Residue replacements in a minibinder against a DUF3846 domain-containing protein

The target is a DUF3846 domain-containing protein from Microbacteriaceae.

Target sequence, possibly one domain of the protein: MVTGIVIPHDSDMPVYEQQFAELTDYQEAVGGYIEPIRLTTAKLTMYANEEGKVHRLPRNRRATALWWLLDPIERALEELVGNVVVIGAPHGTFTSASVPDDLHHLLLGAARFRVEIETVAHPDWRRTEVEFDNYFDAALHALLYADADDAVIDVRVVEQ

Starting binder: GITLRELARELLEKYAGDEDMAELKDILKFILRVIDKMTEEEKEQILKYLQAGDPEALEEIKEIIKRFRERMR

Co-folded model of the target and the binder:
């Protein structure tokens, strides 16, 4: 039994926690066969529909923002489509792990968020002044900030 | 000598606001974000190409980054 977070592609539907006991649970959540996306640095696994782009499933802006924010190696190279499931990275071969507690809290428990930046001039994380009440709004703002400002090396979202 | 981290920061500052250098700046930001996961050989090669500064150097850096990504998968 693995605890994961489902990110529906429809932004009007909230992200939610789900228990996954077997392969069919993942398949039902994404609406088809699963494709794993490994976020090695963040120690996460995302599952998306393996045929999502062939079937032209809608873009999942929230899952894409999370992926790009947490995986600086793969940032901005590809988008996710359809419903997405997030769990932890396995501790060994042929195992699964629940989503880490800190990400679970950040996505489901926290209420206030702030974007922090690292700049060329200041290698320490610095808070920006804008607060958010939604993780994904903060994530999208952070990614746009990084893209727009030559002085910004990296961005992250923290609980306020 | 100058380190890759130091040179990358210097070049980002030098080319701030220069739209013609957008690709280089994106590459330098990527390098700084992942530099702690690069091998010493990768860092040394990128540093040599950045110091050379010719157009072919950028393509060589992109190839090193491509192999880095493949290694990290």
């Amino acid at each position: 039994m693995v605890t994961g977070i489902v990110i529906p592609h429809d932004s009007d539907m909230p992200v939610y926690e789900q228990q996954f006991a077997e392969l069919t649970d993942y398949q039902e959540a994404v609406g088809g066969y699963i494709e794993p996306i490994r976020l090695t640095t963040a120690k996460l696994t995302m599952y998306a529909n393996e045929e999502g782009k062939v079937h032209r499933l809608p873009r999942n802006r929230r899952a894409t923002a999370l992926w790009w924010l947490l995986d600086p190696i793969e940032r901005a190279l590809e988008e996710l489509v359809g419903n997405v499931v997030v769990i932890g990275a396995p501790h060994g071969t042929f195992t699964s792990a629940s989503v880490p507690d800190d990400l679970h809290h950040l996505l489901l428990g926290a209420a206030r968020f702030r974007v922090e930046i690292e700049t060329v001039a200041h290698p320490d994380w610095r808070r920006t002044e804008v607060e958010f009440d939604n993780y994904f709004d903060a994530a999208l703002h952070a990614l746009l900030y990084a893209d727009a400002d030559d002085a910004v090396i990296d961005v992250r979202v923290v609980e306020q | 000598g100058i380190t890759l981290r130091e040179l990358a920061r210097e070049l980002l500052e030098k080319y701030a606001g220069d739209e013609d250098m957008a690709e280089l700046k994106d590459i330098l930001k990527f390098i700084l974000r992942v530099i702690d996961k690069m091998t010493e050989e990768e860092k040394e090669q990128i540093l040599k190409y950045l110091q050379a500064g010719d157009p072919e150097a950028l393509e060589e850096i992109k190839e090193i980054i491509k192999r880095f990504r493949e290694r990290m998968r």

All structures and outcomes here are computed predictions, not measurements.

The first variant, L32M/R33H/R69Y, is compared with the starting binder, our reference until something outranks it. In binder helix 2, L32 rests on target I153, while R33 lies against target P72, I153 and D154 and hydrogen bonds to the I153 backbone. In helix 4, R69 touches target I73 and bonds to its backbone. Per the model, binding moves downward. No reliable pose emerges, so there are no new contacts to read. Losing two arginines that reach the target backbone is a plausible cause, but the three replacements cannot be separated. None is kept.

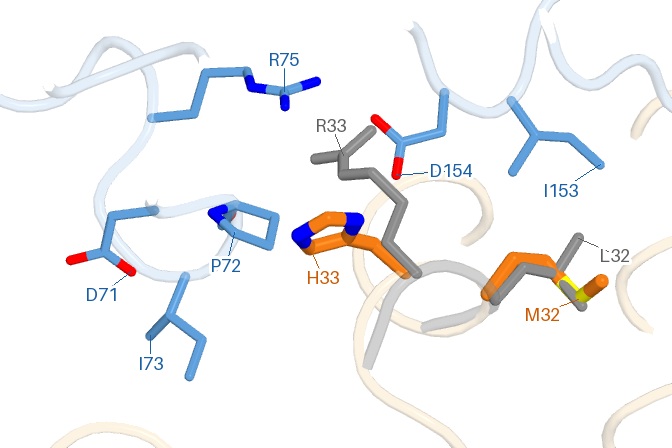
R33H and L32M laid onto the reference pose, with old side chains gray, new ones orange and target residues, including P72, I153 and D154, blue. Here and below, any dashes link polar atoms that lie close in one sampled model; only those that persist from model to model count as bonds in the text.

E13Q removes the charge from a helix 1 glutamate that leans on target V120. Its predicted effect on binding is null, and the reference stays. Q13 still leans on V120, though binder K37 loses touch with target T41. The V120 contact probably uses the methylene groups that glutamate and glutamine share.

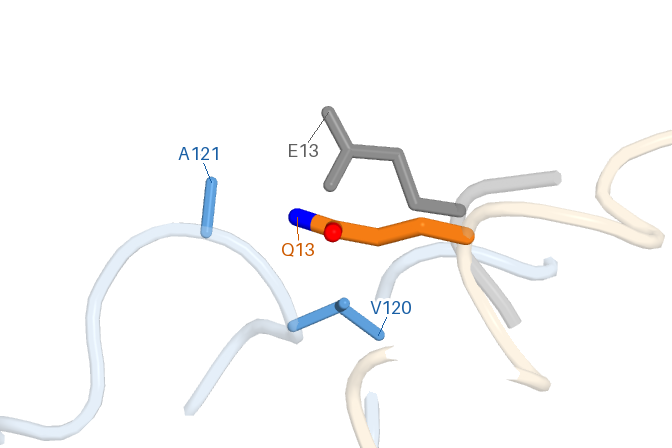
E13Q beside target V120 and A121.

K37Y puts an aromatic ring in helix 2, where the lysine touches target T41. This variant is predicted to be a better binder than the reference, and Y37 is carried forward. The tyrosine also sits on T41, while binder K29 stops packing against target D150. A broad, rigid ring may cover the threonine better than a flexible, charged chain does.

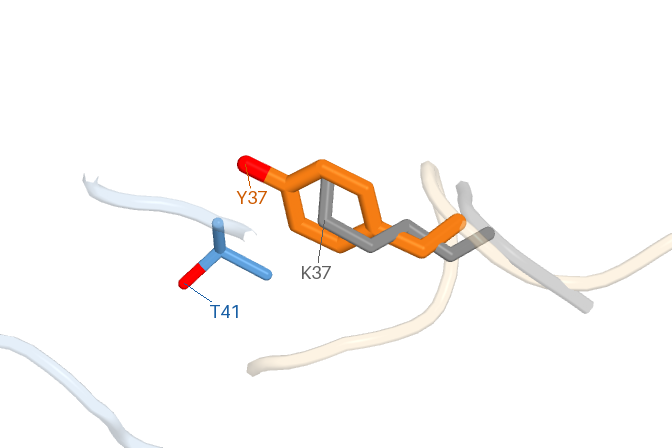
K37Y beside target T41.

R9K alters a busy helix 1 residue. The arginine forms a salt bridge with target E118, hydrogen bonds to the backbone of target T119 and V120, and rests on target P123. Carrying R9K, the binder is essentially unchanged in modelled binding, so R9 stays. K9 only packs against V120. Lysine lacks arginine's spread of hydrogen bond donors, but the contacts do not explain why losing so much costs so little.

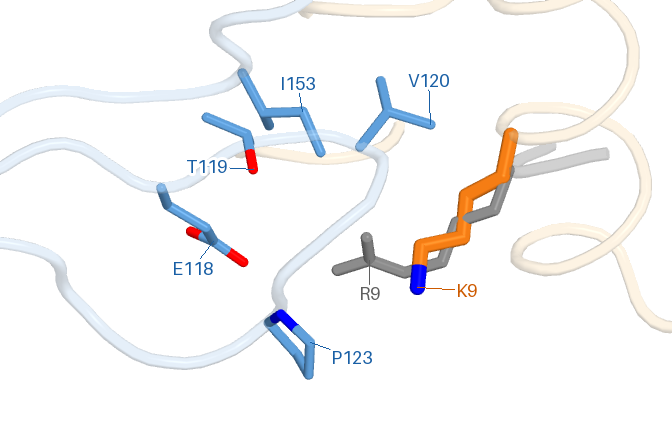
R9K with target E118, T119, V120 and P123.

L12M replaces a helix 1 leucine that touches target V120. The computed verdict is a probable wash, and L12 is retained. M12 keeps the contact. Elsewhere, binder R9 settles onto V120, and binder R33 trades its packing on target I153 for a hydrogen bond to the backbone of target P72. Either medium-sized hydrophobic side chain seems to suit the valine.

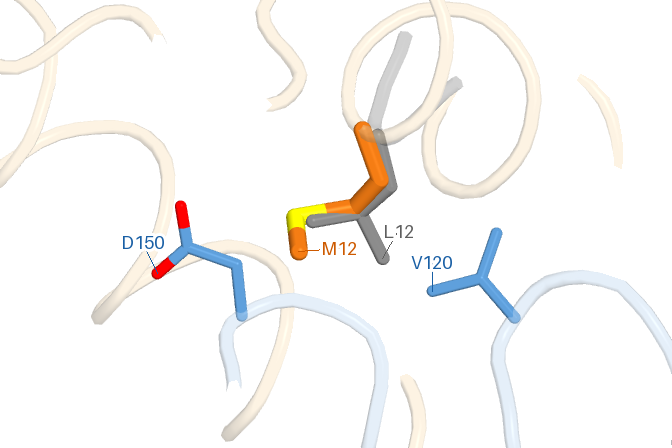
L12M near target V120 and D150.

A16L enlarges a residue in the loop after helix 1, where alanine only grazes target D150. Modelled binding moves upward, and L16 joins Y37 in the reference. The leucine packs against target D150 and A151, and binder L12 now reaches target I153 too. The larger side chain likely fills space that alanine left open, extending the contact with this target loop.

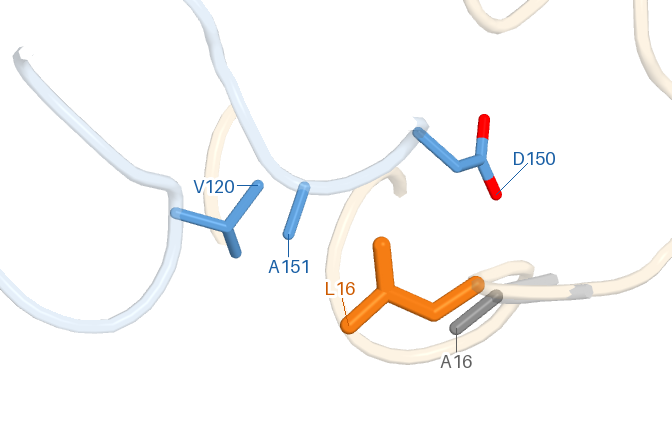
A16L with target V120, D150 and A151.

F68I swaps the helix 4 phenylalanine lying on target I73 for a shorter, branched side chain. The predicted effect on binding is unfavorable, so F68 stays. I68 makes no consistent contact with the target, and binder K29 loses the packing it has on target I153 in the reference. Being hydrophobic is apparently not enough here, as the side chain may also need the length to reach I73.

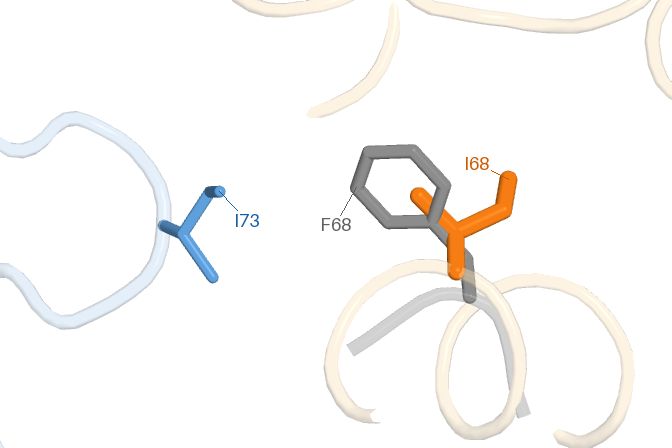
F68I and target I73.

R9E/K29E/R33K changes three basic residues. Binder R9 pairs with target E118 and contacts target T119, V120 and P123. K29, in helix 2, bonds to the backbone of target D150 and V152 and touches target I153. R33 spans target P72, I153 and D154. The variant is predicted to be a far worse binder than the reference and is dropped. The model cannot place it with confidence. The charge reversals are the natural suspects, since glutamate would face acidic target residues and cannot donate hydrogen bonds to backbone carbonyls, but neither is tested alone.

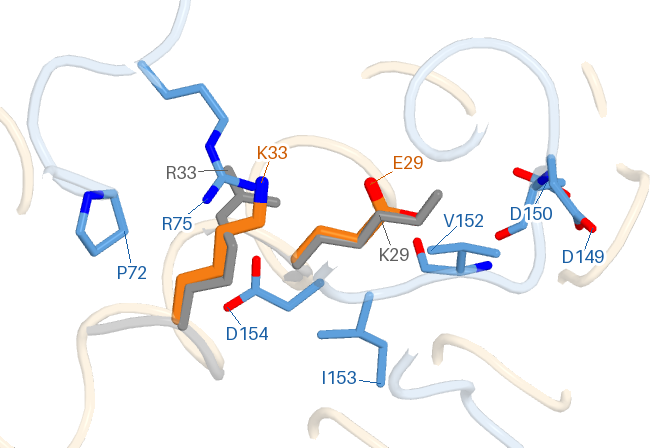
R33K and K29E laid onto the reference pose, with target P72, D150, V152, I153 and D154.

I61V trims a helix 4 residue that has no stable contact with the target. With it, the binder is about unchanged in expected binding, and the reference stands. V61 makes no stable contact either, so one carbon fewer probably leaves the binding face undisturbed.

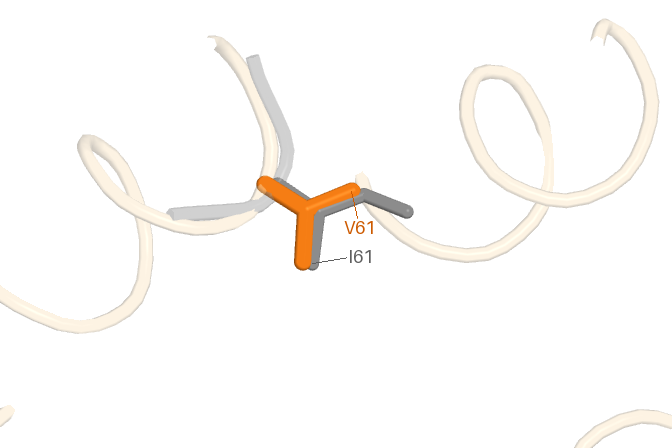
I61V, with no target residue close enough to draw.

K25H replaces a helix 2 lysine that lies against target D150 and forms a salt bridge with it. The prediction is a large impairment, and K25 stays. H25 has no lasting target contact. The backbone hydrogen bond from binder G17 to D150 also goes, as does the reference's contact between binder V34 and target I73. Histidine is shorter and mostly uncharged at neutral pH, so it probably cannot replace a charge pair that helps seat the rest of the binder.

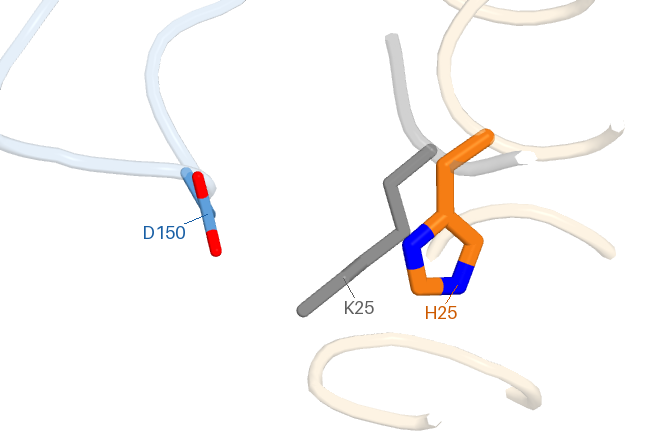
K25H and target D150.

K29D/F68D/R73K involves both helix 2 and the C-terminal end. Binder K29 bonds to the backbone of target D150 and V152 and touches target I153, F68 covers target I73, and the terminal R73 pairs with target E74. According to the model, binding moves sharply downward, and the variant is discarded. It has no dependable pose. One aspartate would face an acidic loop and the other a hydrophobic side chain, both likely mismatches, although each replacement's share is unknown.

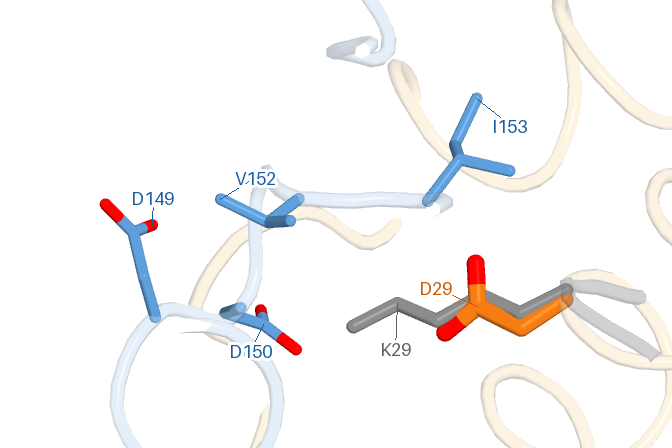
K29D laid onto the reference pose, with target D149, D150, V152 and I153.

In R33I/M38F/A52E, the loop residue M38 and the helix 3 residue A52 have no regular target contact. Binder R33 touches target P72, I153 and D154, bonds to the I153 backbone, and sits near the like charge of target R75. The computed effect on binding is null, and none is adopted. I33 keeps the packing without the hydrogen bond, while F38 and E52 stay off the interface. Relief of charge repulsion may offset the lost bond, or packing may be this position's main job, though the other replacements blur the reading.

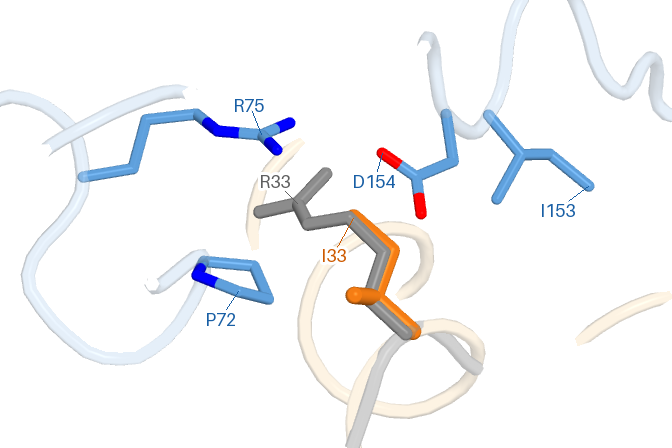
R33I among target P72, R75, I153 and D154.

F68M returns to the helix 4 phenylalanine on target I73. This variant is predicted to be about as good a binder as the reference, which keeps F68. M68 just brushes I73, and binder K29 again loses its packing on target I153. Since F68I shares that loss, it is unlikely to explain their different outcomes. Methionine's longer reach, or its greater ease in a helix than beta-branched isoleucine, is more plausible.

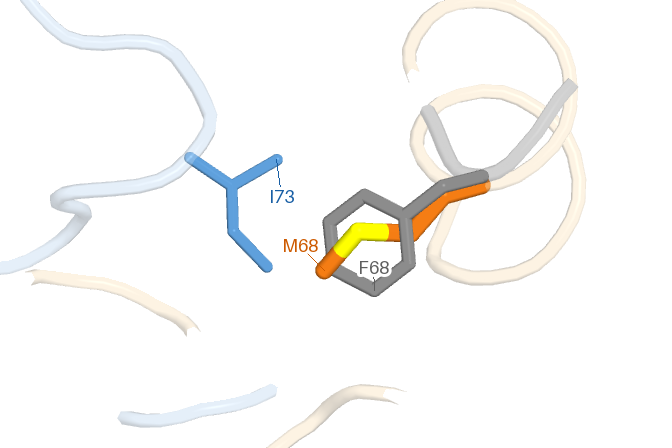
F68M and target I73.

R69L replaces the helix 4 arginine that hydrogen bonds to the backbone of target I73. Carrying it, the binder is impaired in predicted binding, so R69 remains. L69 packs against I73 but cannot make that bond, and binder V34, F68 and M72 all lose their packing on the same residue. The arginine's bond may hold I73 where these other side chains can gather around it.

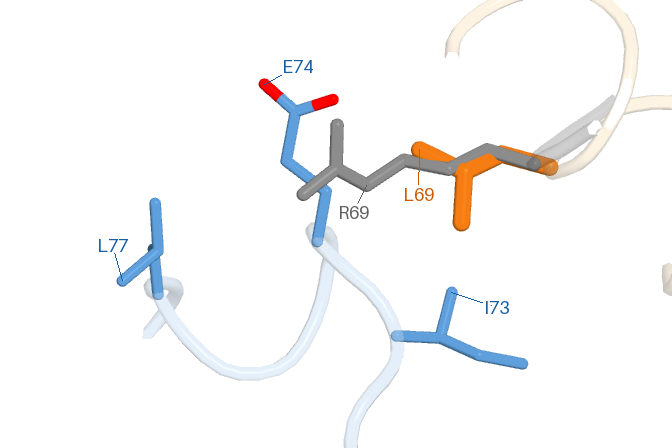
R69L with target I73, E74 and L77.

D20S/M21K/A52Q changes two residues in the loop before helix 2 and one in helix 3, none in steady contact with the target. The computed verdict is a probable improvement, and all three enter the reference. The new residues make no steady contact either, so contacts do not explain the gain. A shift in loop shape or a more positive charge toward the target's acidic patch could contribute, but no single replacement can be credited.

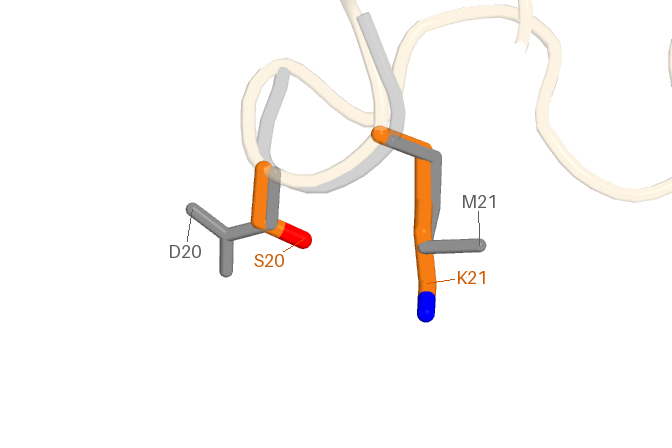
D20S and M21K, with no target residue close enough to draw.

E13H revisits the helix 1 glutamate on target V120. Per the model, binding moves neither up nor down, and E13 stays. H13 rests on V120 just as Q13 did, suggesting that this position supplies some contact surface without needing a particular charge.

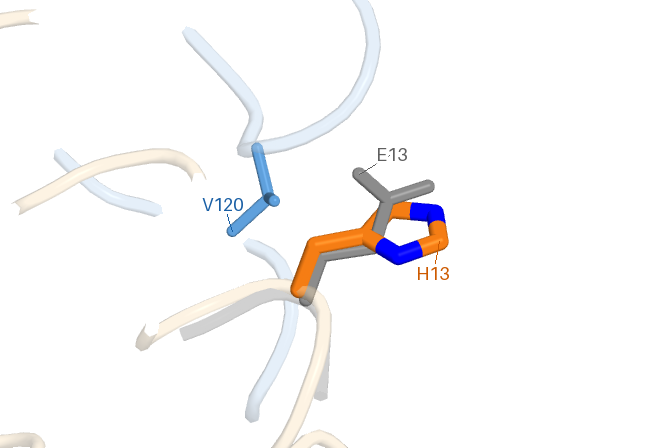
E13H beside target V120.

V34A shrinks a helix 2 valine that touches target P72 and I73. Its expected effect on binding is null, and V34 is retained. A34 only skims I73, while binder R33 gains a hydrogen bond to the P72 backbone. That bond may compensate, or the valine's packing may be a minor contribution.

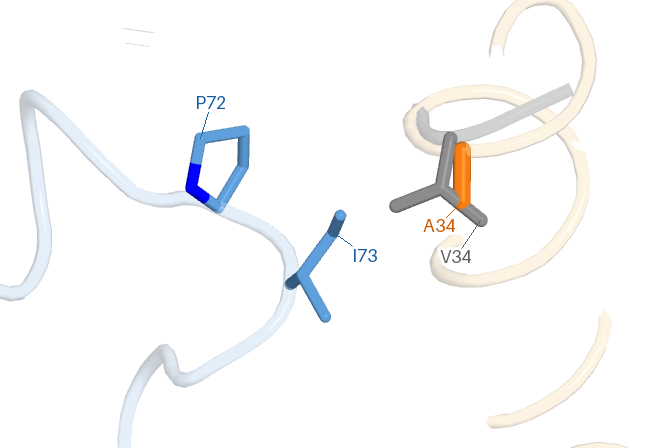
V34A with target P72 and I73.

The best design overall is A16L/D20S/M21K/K37Y/A52Q. It is predicted to bind far better than the starting binder, and its interface is modelled with confidence.

Final binder: GITLRELARELLEKYLGDESKAELKDILKFILRVIDYMTEEEKEQILKYLQQGDPEALEEIKEIIKRFRERMR

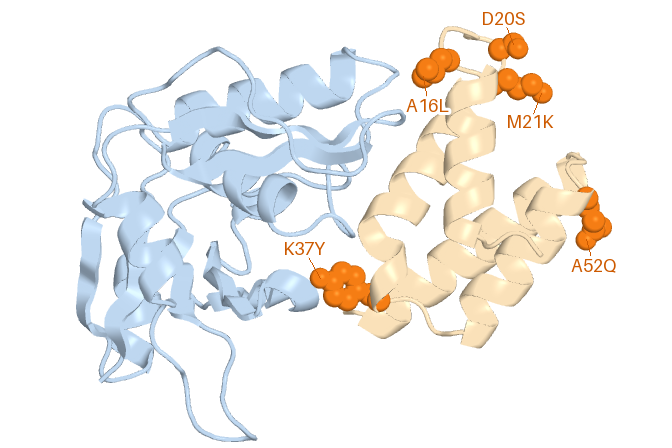
The final complex, with the target pale blue, the binder pale orange and side chains that differ from the start shown as orange spheres.

The predictions favor a binder that grips two target loops, one around D150 to I153 and the other around P72 to E74. At the first, they favor a long, positive side chain at binder position 25 to pair with target D150, and leucine over alanine at 16 to cover target D150 and A151. Binder K29 donates hydrogen bonds to this loop's backbone, though it is never replaced alone. At the second, they favor arginine at binder 69 to bond to the backbone of target I73, and a hydrophobic side chain with reach, phenylalanine or methionine, at 68. They also prefer tyrosine to lysine at binder 37, against target T41, and favor binder S20, K21 and Q52 as a group, for reasons the contacts leave open.

There is more freedom facing target V120, where binder 9 accepts arginine or lysine, 12 leucine or methionine, and 13 glutamate, glutamine or histidine. Binder 34 tolerates alanine, and 33 tolerates isoleucine in the combination tried. The predictions argue against histidine at 25, a short branched residue at 68, and giving up the hydrogen bond at 69 for a hydrophobic contact. On the less direct evidence of combined replacements, they also disfavor acidic side chains at binder 9, 29 and 68.